An exposed leucine, one helical turn from an aspartate, is the landmark of this site on a DUF6455 domain-containing protein from Rhodobacterales. The binder is a nanobody. No experiment stands behind the structures or affinity changes described here; all are predictions.

Target sequence: MTDARLKTHADLVDRMAAARGVDLQEAAMRAHLTPVDISDLVLNCVGCTKPDTCAQWLQAQQGTVSDTPSYCRNADAFAELAKTSD

Starting nanobody: QVQLVESGGGLVQAGGSLRLSCAASRYTSSDDPTAWFRRAPGKEREFVAAINDGRGRTYYADSVKGRFTISRDHAKNTVSLQMNSLRPEDTAVYYCAIIVFYAGLSPIGIREYWGQGTRVTVSA

The two are predicted to dock like this:
């Protein structure tokens, strides 16, 4: 039994990372992400009040982007992850 | 297998306080966060608070921020939710959950282990 909000925000985190050029699966395999890091990304995102706006923004993006929307609580985390990615 | 038991629910007047506890039947991974959710009559379950065990980082829904405090007692392997300044709209069944996240799938995989719930009723 999975909470719909947790599932929604986990999806947004994954999609936002991809938009920033970060493959979370590969980063975790390379030990650039720990299980705690992943839980922090999702739990921080759950606090966001704009999930629909975020989803619409992501749907409109083509290719990778240099910045997340200003309201993204994970902006700094994704910036750090982007620096360690190829 | 993980079994979660909530306690501390009851009837309280508006403005009062309650402390909920969540005990696990065995140690879980220290990396797995514990969260509280609630379901009010006629509404969907909503997020209340979470604690990520790694550095004790906490997260709160806006509706409870400043009034509720989540904490963990590592010695007792319990997570507590201190609820102050209670309002009638806080009336709900409160559930604790342990949440496991996986990065091996896209999107991020989630596994949740839920307790049975404890009822909180806040009278006007």
């Amino acid at each position: 039994m999975t909470d719909a909000r947790l599932k929604t925000h986990a999806d947004l985190v994954d999609r936002m990372a991809a938009a920033r050029g970060v493959d979370l699966q590969e980063a975790a395999m390379r030990a650039h992400l720990t299980p705690v890091d992943i839980s922090d990304l999702v739990l921080n995102c759950v606090g966001c009040t704009k999930p629909d706006t975020c989803a619409q923004w992501l749907q409109a993006q083509q290719g990778t982007v240099s910045d997340t929307p200003s309201y993204c609580r994970n902006a700094d985390a994704f910036a750090e992850l982007a620096k360690t990615s190829d | 297998q993980v079994q979660l038991v909530e306690s501390g629910g009851g009837l309280v007047q508006a403005g009062g306080s309650l402390r909920l506890s969540c005990a696990a039947s065995r140690y879980t991974s220290s990396d797995d966060p514990t969260a509280w959710f609630r379901r009010a009559p006629g509404k969907e379950r909503e997020f209340v608070a979470a604690i990520n065990d790694g550095r004790g980082r906490t997260y709160y829904a806006d509706s409870v921020k400043g009034r509720f405090t989540i904490s963990r007692d590592h010695a007792k392997n319990t997570v507590s939710l201190q609820m102050n300044s209670l309002r009638p709209e806080d009336t709900a069944v409160y559930y604790c959950a342990i949440i496991v996240f996986y990065a091996g799938l896209s999107p991020i995989g989630i596994r949740e282990y839920w307790g049975q719930g404890t009822r909180v009723t806040v009278s006007a």

Numbering runs sequentially along each chain, not by an antibody scheme. The landmark is target L43, surrounded at the start by binder P33, A50 and Y59. CDR3 stretches from the target's N-terminus to target I38 and V42.

## Variant 1: D31I

D31I in CDR1 leaves predicted affinity about the same. The aspartate rests against target V36, while isoleucine finds no lasting partner, suggesting that this contact contributes little. The starting design stays.

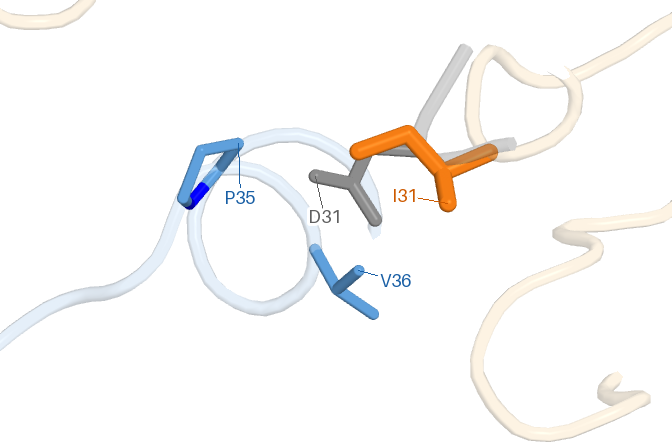
D31I near target P35 and V36, with the old side chain gray, the new one orange and target residues blue. Only one of the repeated predictions is pictured each time, with dashes for its possible hydrogen bonds; the text goes by what most predictions agree on, which may be fewer bonds.

## Variant 2: N52I and E112D

With N52I in CDR2 and E112D in CDR3, predicted affinity increases. Position 52 trades hydrogen bonds to target S39 and D40 for nonpolar contact with target L43. The shorter acid at 112 keeps its hydrogen bond to the backbone of target D3, and binder R45 gains a salt bridge to that residue. Covering the leucine may help, but either substitution could be responsible. Both are carried forward.

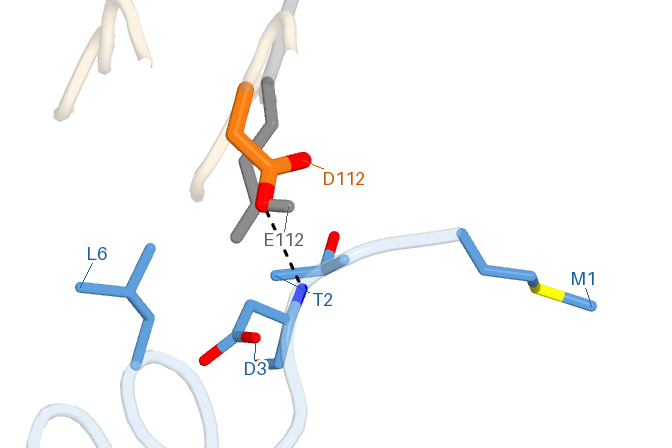
E112D beside target M1, T2, D3 and L6.

## Variant 3: R57Y and F101M

Combining R57Y in CDR2 with F101M in CDR3 decreases predicted affinity sharply. Beforehand, R57 grazes target D40 and the F101 ring lies against target I38, S39 and V42. The variant cannot be placed reliably on the target, so its contacts offer no explanation. Neither substitution is kept.

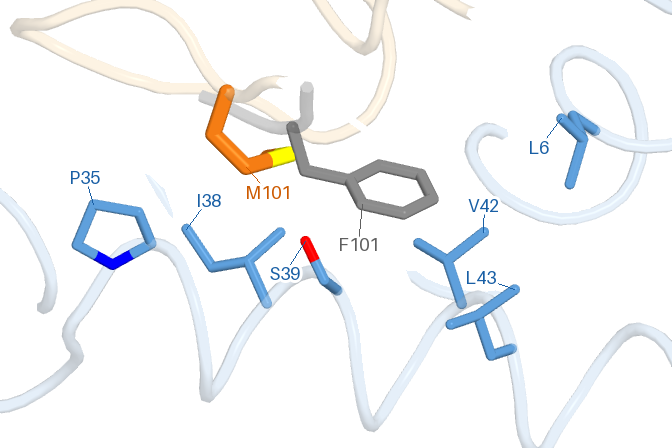
F101M with target I38, S39, V42 and L43.

## Variant 4: G104H and I108V

G104H and I108V, both in CDR3, decrease predicted affinity. Position 104 only brushes target Q25 with either residue. I108 reaches target A10, V13 and I38, whereas valine, a carbon smaller, retains only I38. Poorer filling of this hydrophobic patch is the likely cause, though the substitutions are not tested apart. Both are dropped.

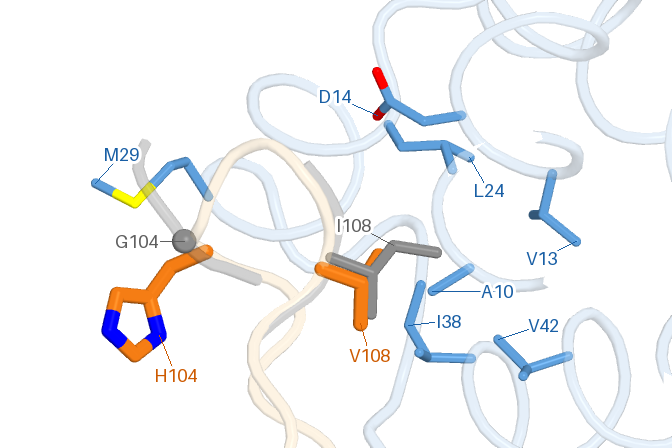
I108V and G104H near target A10, V13, L24 and I38.

## Variant 5: I110V and D112S

When CDR3 takes I110V and D112S, predicted affinity decreases. V110 still meets target T2 and L6 and adds a backbone hydrogen bond to T2. Serine loses the aspartate's contacts, bonding to the backbone of target M1 instead of D3. That lost grip may outweigh the gains, and the pair is set aside.

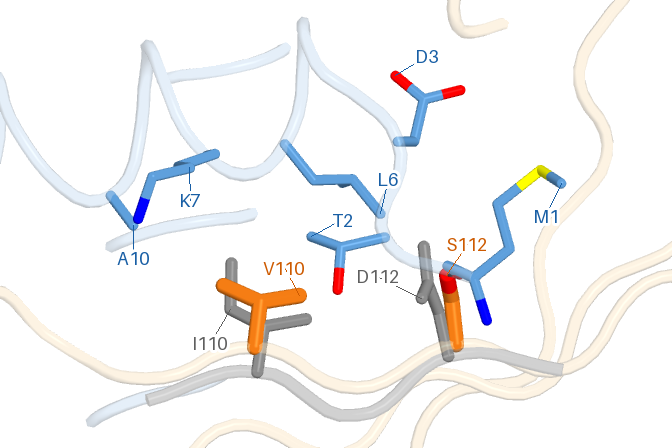
I110V and D112S beside target M1, T2, D3 and L6.

## Variant 6: A103L and S106G

The CDR3 pair A103L and S106G increases predicted affinity. Alanine hardly reaches the target, but leucine settles against target L24 and I38, and binder I108 gains contact with target L24 and V42. Glycine removes a side chain that was only marginally involved. A fuller hydrophobic cluster is a plausible reason, though added loop flexibility could contribute. Both join the best design so far.

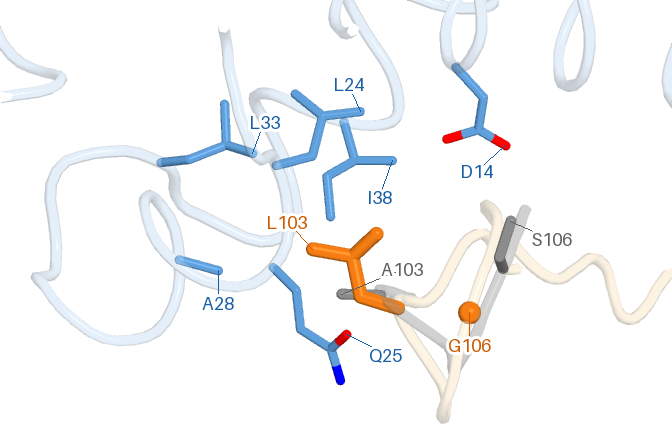
A103L and S106G near target D14, L24, Q25 and I38.

## Variant 7: I52Q and D112A

With I52Q and D112A, predicted affinity decreases. Glutamine exchanges nonpolar contact with target V36 and L43 for a hydrogen bond to target S39. Alanine's side chain cannot bond to the backbone of target D3 and merely skims target M1. Either loss could matter, so I52 and D112 remain.

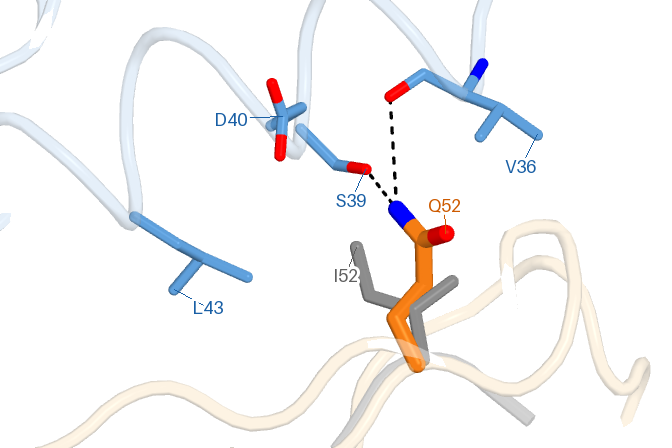
I52Q among target V36, S39, D40 and L43.

## Variant 8: P107H

On its own, P107H in CDR3 increases predicted affinity. Proline and histidine both make only glancing contact with target D14, and some contacts elsewhere disappear, including a backbone hydrogen bond from binder G104 to target Q25. The contacts do not explain the gain. H107 is carried forward.

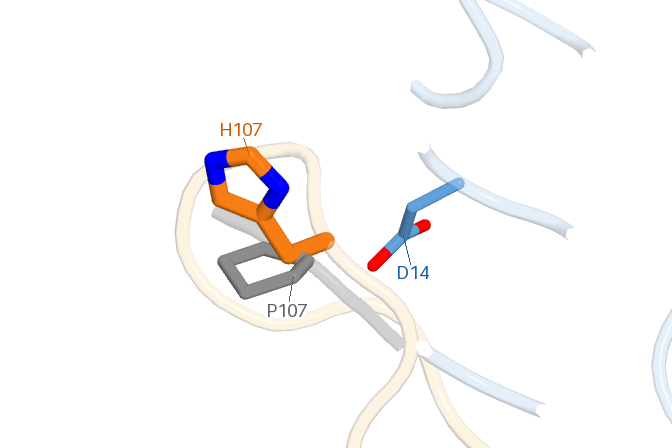
P107H next to target D14.

## Variant 9: D112H

D112H decreases predicted affinity. Histidine lies against target T2 and D3, but its hydrogen bond goes to the backbone of target M1 rather than D3. This single substitution suggests that a carboxylate suits the backbone just ahead of the target's first helix, in agreement with the serine and alanine variants. D112 stays.

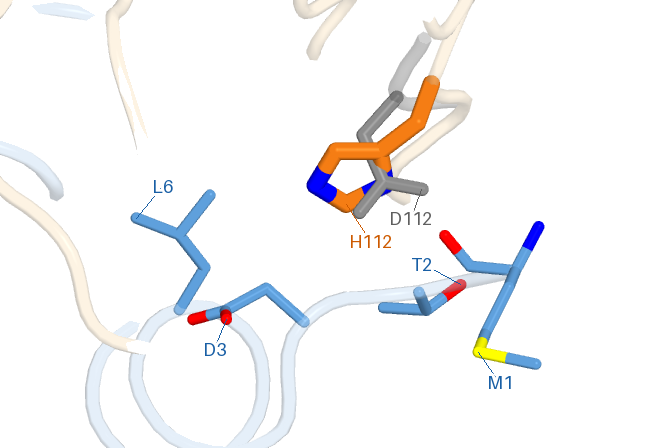
D112H beside target M1, T2, D3 and L6.

## Variant 10: T58L and I99L

After T58L in CDR2 and I99L in CDR3, predicted affinity is essentially unchanged. Position 58 has no stable target contact in either form, and leucine at 99 meets target L6 as isoleucine does. Neither is adopted.

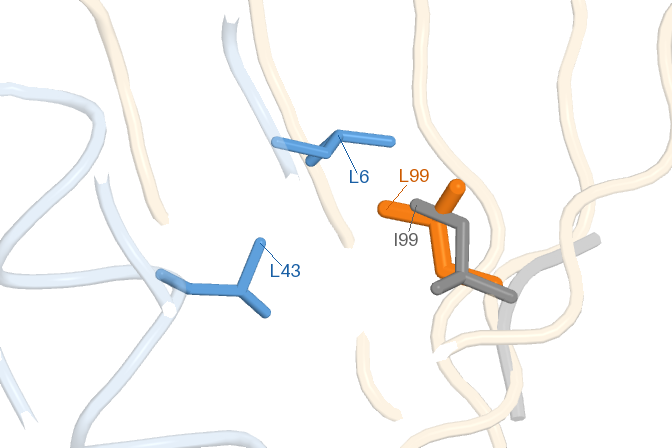
I99L near target L6 and L43.

## Variant 11: T58L

T58L alone also leaves predicted affinity level. Neither threonine nor leucine engages the target, and the result implies that I99L is roughly neutral too. The best design so far keeps T58.

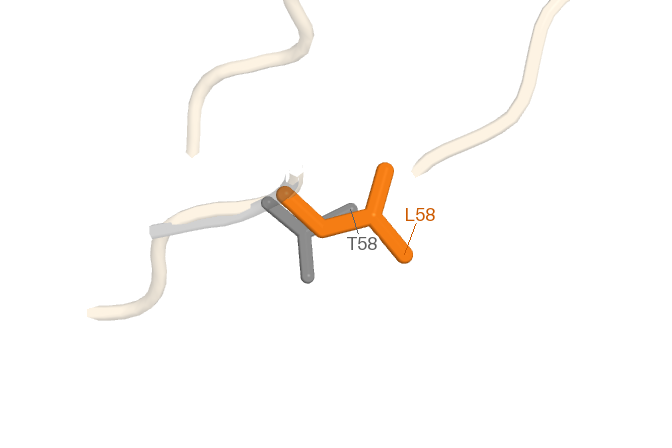
T58L, with no target residue close enough to be drawn.

## Variant 12: R57N and H107Y

R57N together with H107Y decreases predicted affinity. In the best design so far, R57 forms a salt bridge with target D40, which the shorter, neutral asparagine scarcely reaches. Position 107 remains at the fringe of target D14. The lost charge pair is the more visible explanation, although tyrosine may share the blame. Both are discarded.

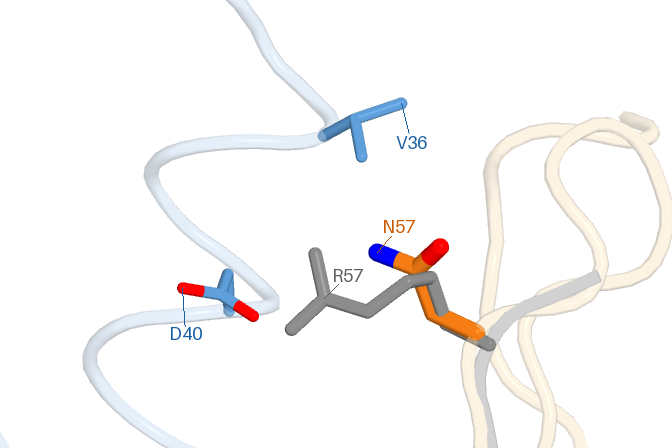
R57N near target V36 and D40.

## Variant 13: T28V and D31I

With T28V and D31I in CDR1, predicted affinity holds about steady. Position 28 makes no persistent contact before or after. I31 replaces the aspartate's contact with target V36 by faint touches on target P35, V36 and S39. Extra hydrophobicity seems to bring nothing at this edge, and neither substitution is retained.

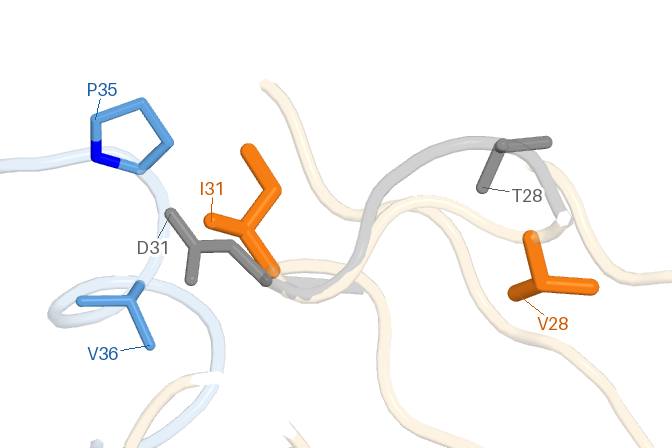
D31I and T28V with target P35 and V36.

## Variant 14: A50F and R57E

Placing A50F and R57E in CDR2 decreases predicted affinity. Phenylalanine keeps alanine's contact with target L43 and extends to target L6. Glutamate, however, replaces the salt bridge to target D40 with a like charge, and binder D112 loses its hydrogen bond to the backbone of target D3. Repulsion, crowding by the ring or both may outweigh new salt bridges from binder R55 to target D37 and D40. The pair is dropped.

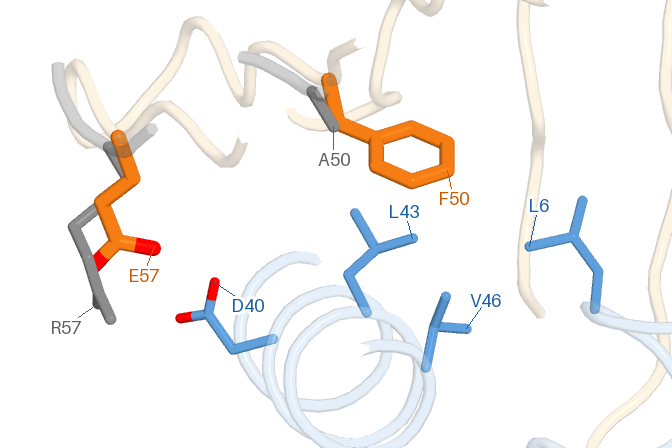
A50F and R57E near target L6, D40, L43 and V46.

## Variant 15: F101L and I108Y

F101L and I108Y bring a large decrease in predicted affinity. Position 101 shifts from target S39 and V42 to P35 and I38. Tyrosine hydrogen-bonds to target D14 and Q25 but gives up isoleucine's contacts with target A10, V13, L24 and V42. Binder L103 also leaves target L24 and I38, suggesting that the hydrophobic cluster cannot accommodate these shapes. Neither substitution is kept.

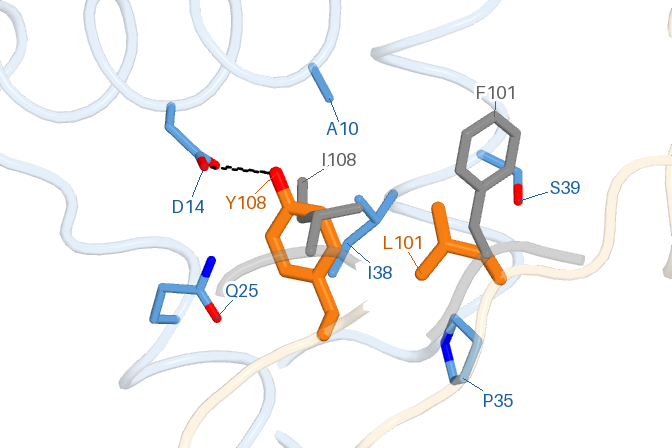
I108Y and F101L, with the old binder laid onto the new pose, near target A10, D14, Q25, P35, I38 and S39.

## Variant 16: A50V and F101M

With A50V and F101M, predicted affinity decreases steeply. Valine still meets target L43, while methionine keeps target S39 and V42 and adds I38 and L43, so these contacts do not account for the drop. Every variant replacing F101 fares far worse, hinting that its rigid aromatic ring matters, though it is never changed alone. A50 and F101 stay.

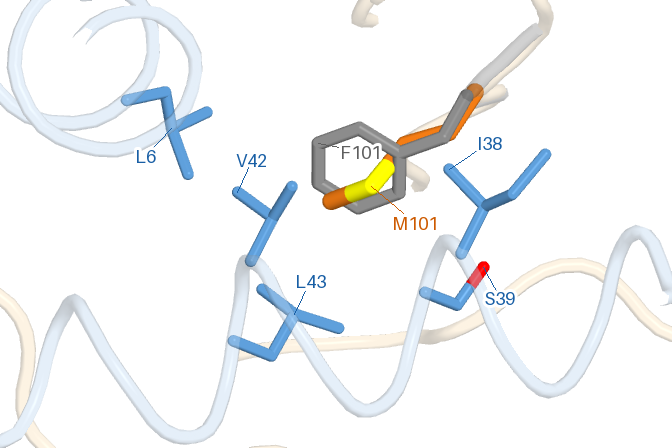
F101M among target L6, I38, S39, V42 and L43.

## The final design

The best design overall is variant 8, carrying N52I, A103L, S106G, P107H and E112D. Its predicted affinity is far higher than the starting nanobody's, and its interface is modelled with confidence.

Final sequence: QVQLVESGGGLVQAGGSLRLSCAASRYTSSDDPTAWFRRAPGKEREFVAAIIDGRGRTYYADSVKGRFTISRDHAKNTVSLQMNSLRPEDTAVYYCAIIVFYLGLGHIGIRDYWGQGTRVTVSA

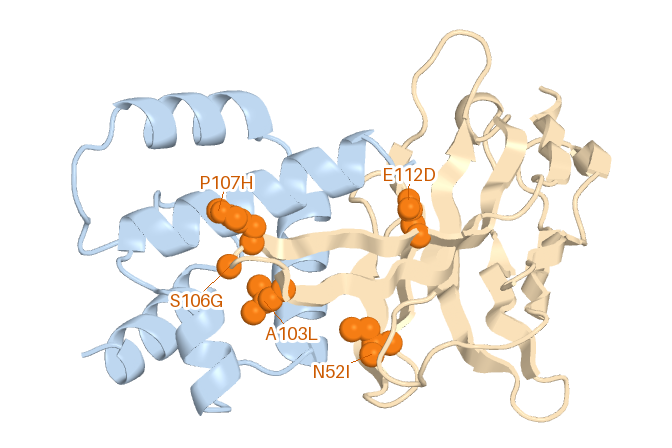
The whole final complex, with the target pale blue, the binder pale orange and side chains that differ from the start as orange spheres.

## What this target wants

The predictions favor a closely fitted hydrophobic core in CDR3: aromatic F101 against target S39 and V42, aliphatic L103 against target L24 and I38, and I108 across target A10, V13, L24, I38 and V42. Binder P33, small A50, I52 and Y59 cover target L43, while binder F37, I99 and I110 surround target L6.

Around that core, they favor positive R57 and hydrogen-bonding Y59 facing target D40, and an acid at binder position 112 bonded to the backbone of target D3. Histidine is preferred to proline at 107 for reasons that remain unclear.

The predictions argue against replacing F101, making I108 smaller or bulkier, neutralizing or reversing the charge at 57, and removing the acid at 112, although only the last is tested in isolation. The hydrophobic substitutions tried at binder positions 28, 31, 58 and 99 offer no predicted gain.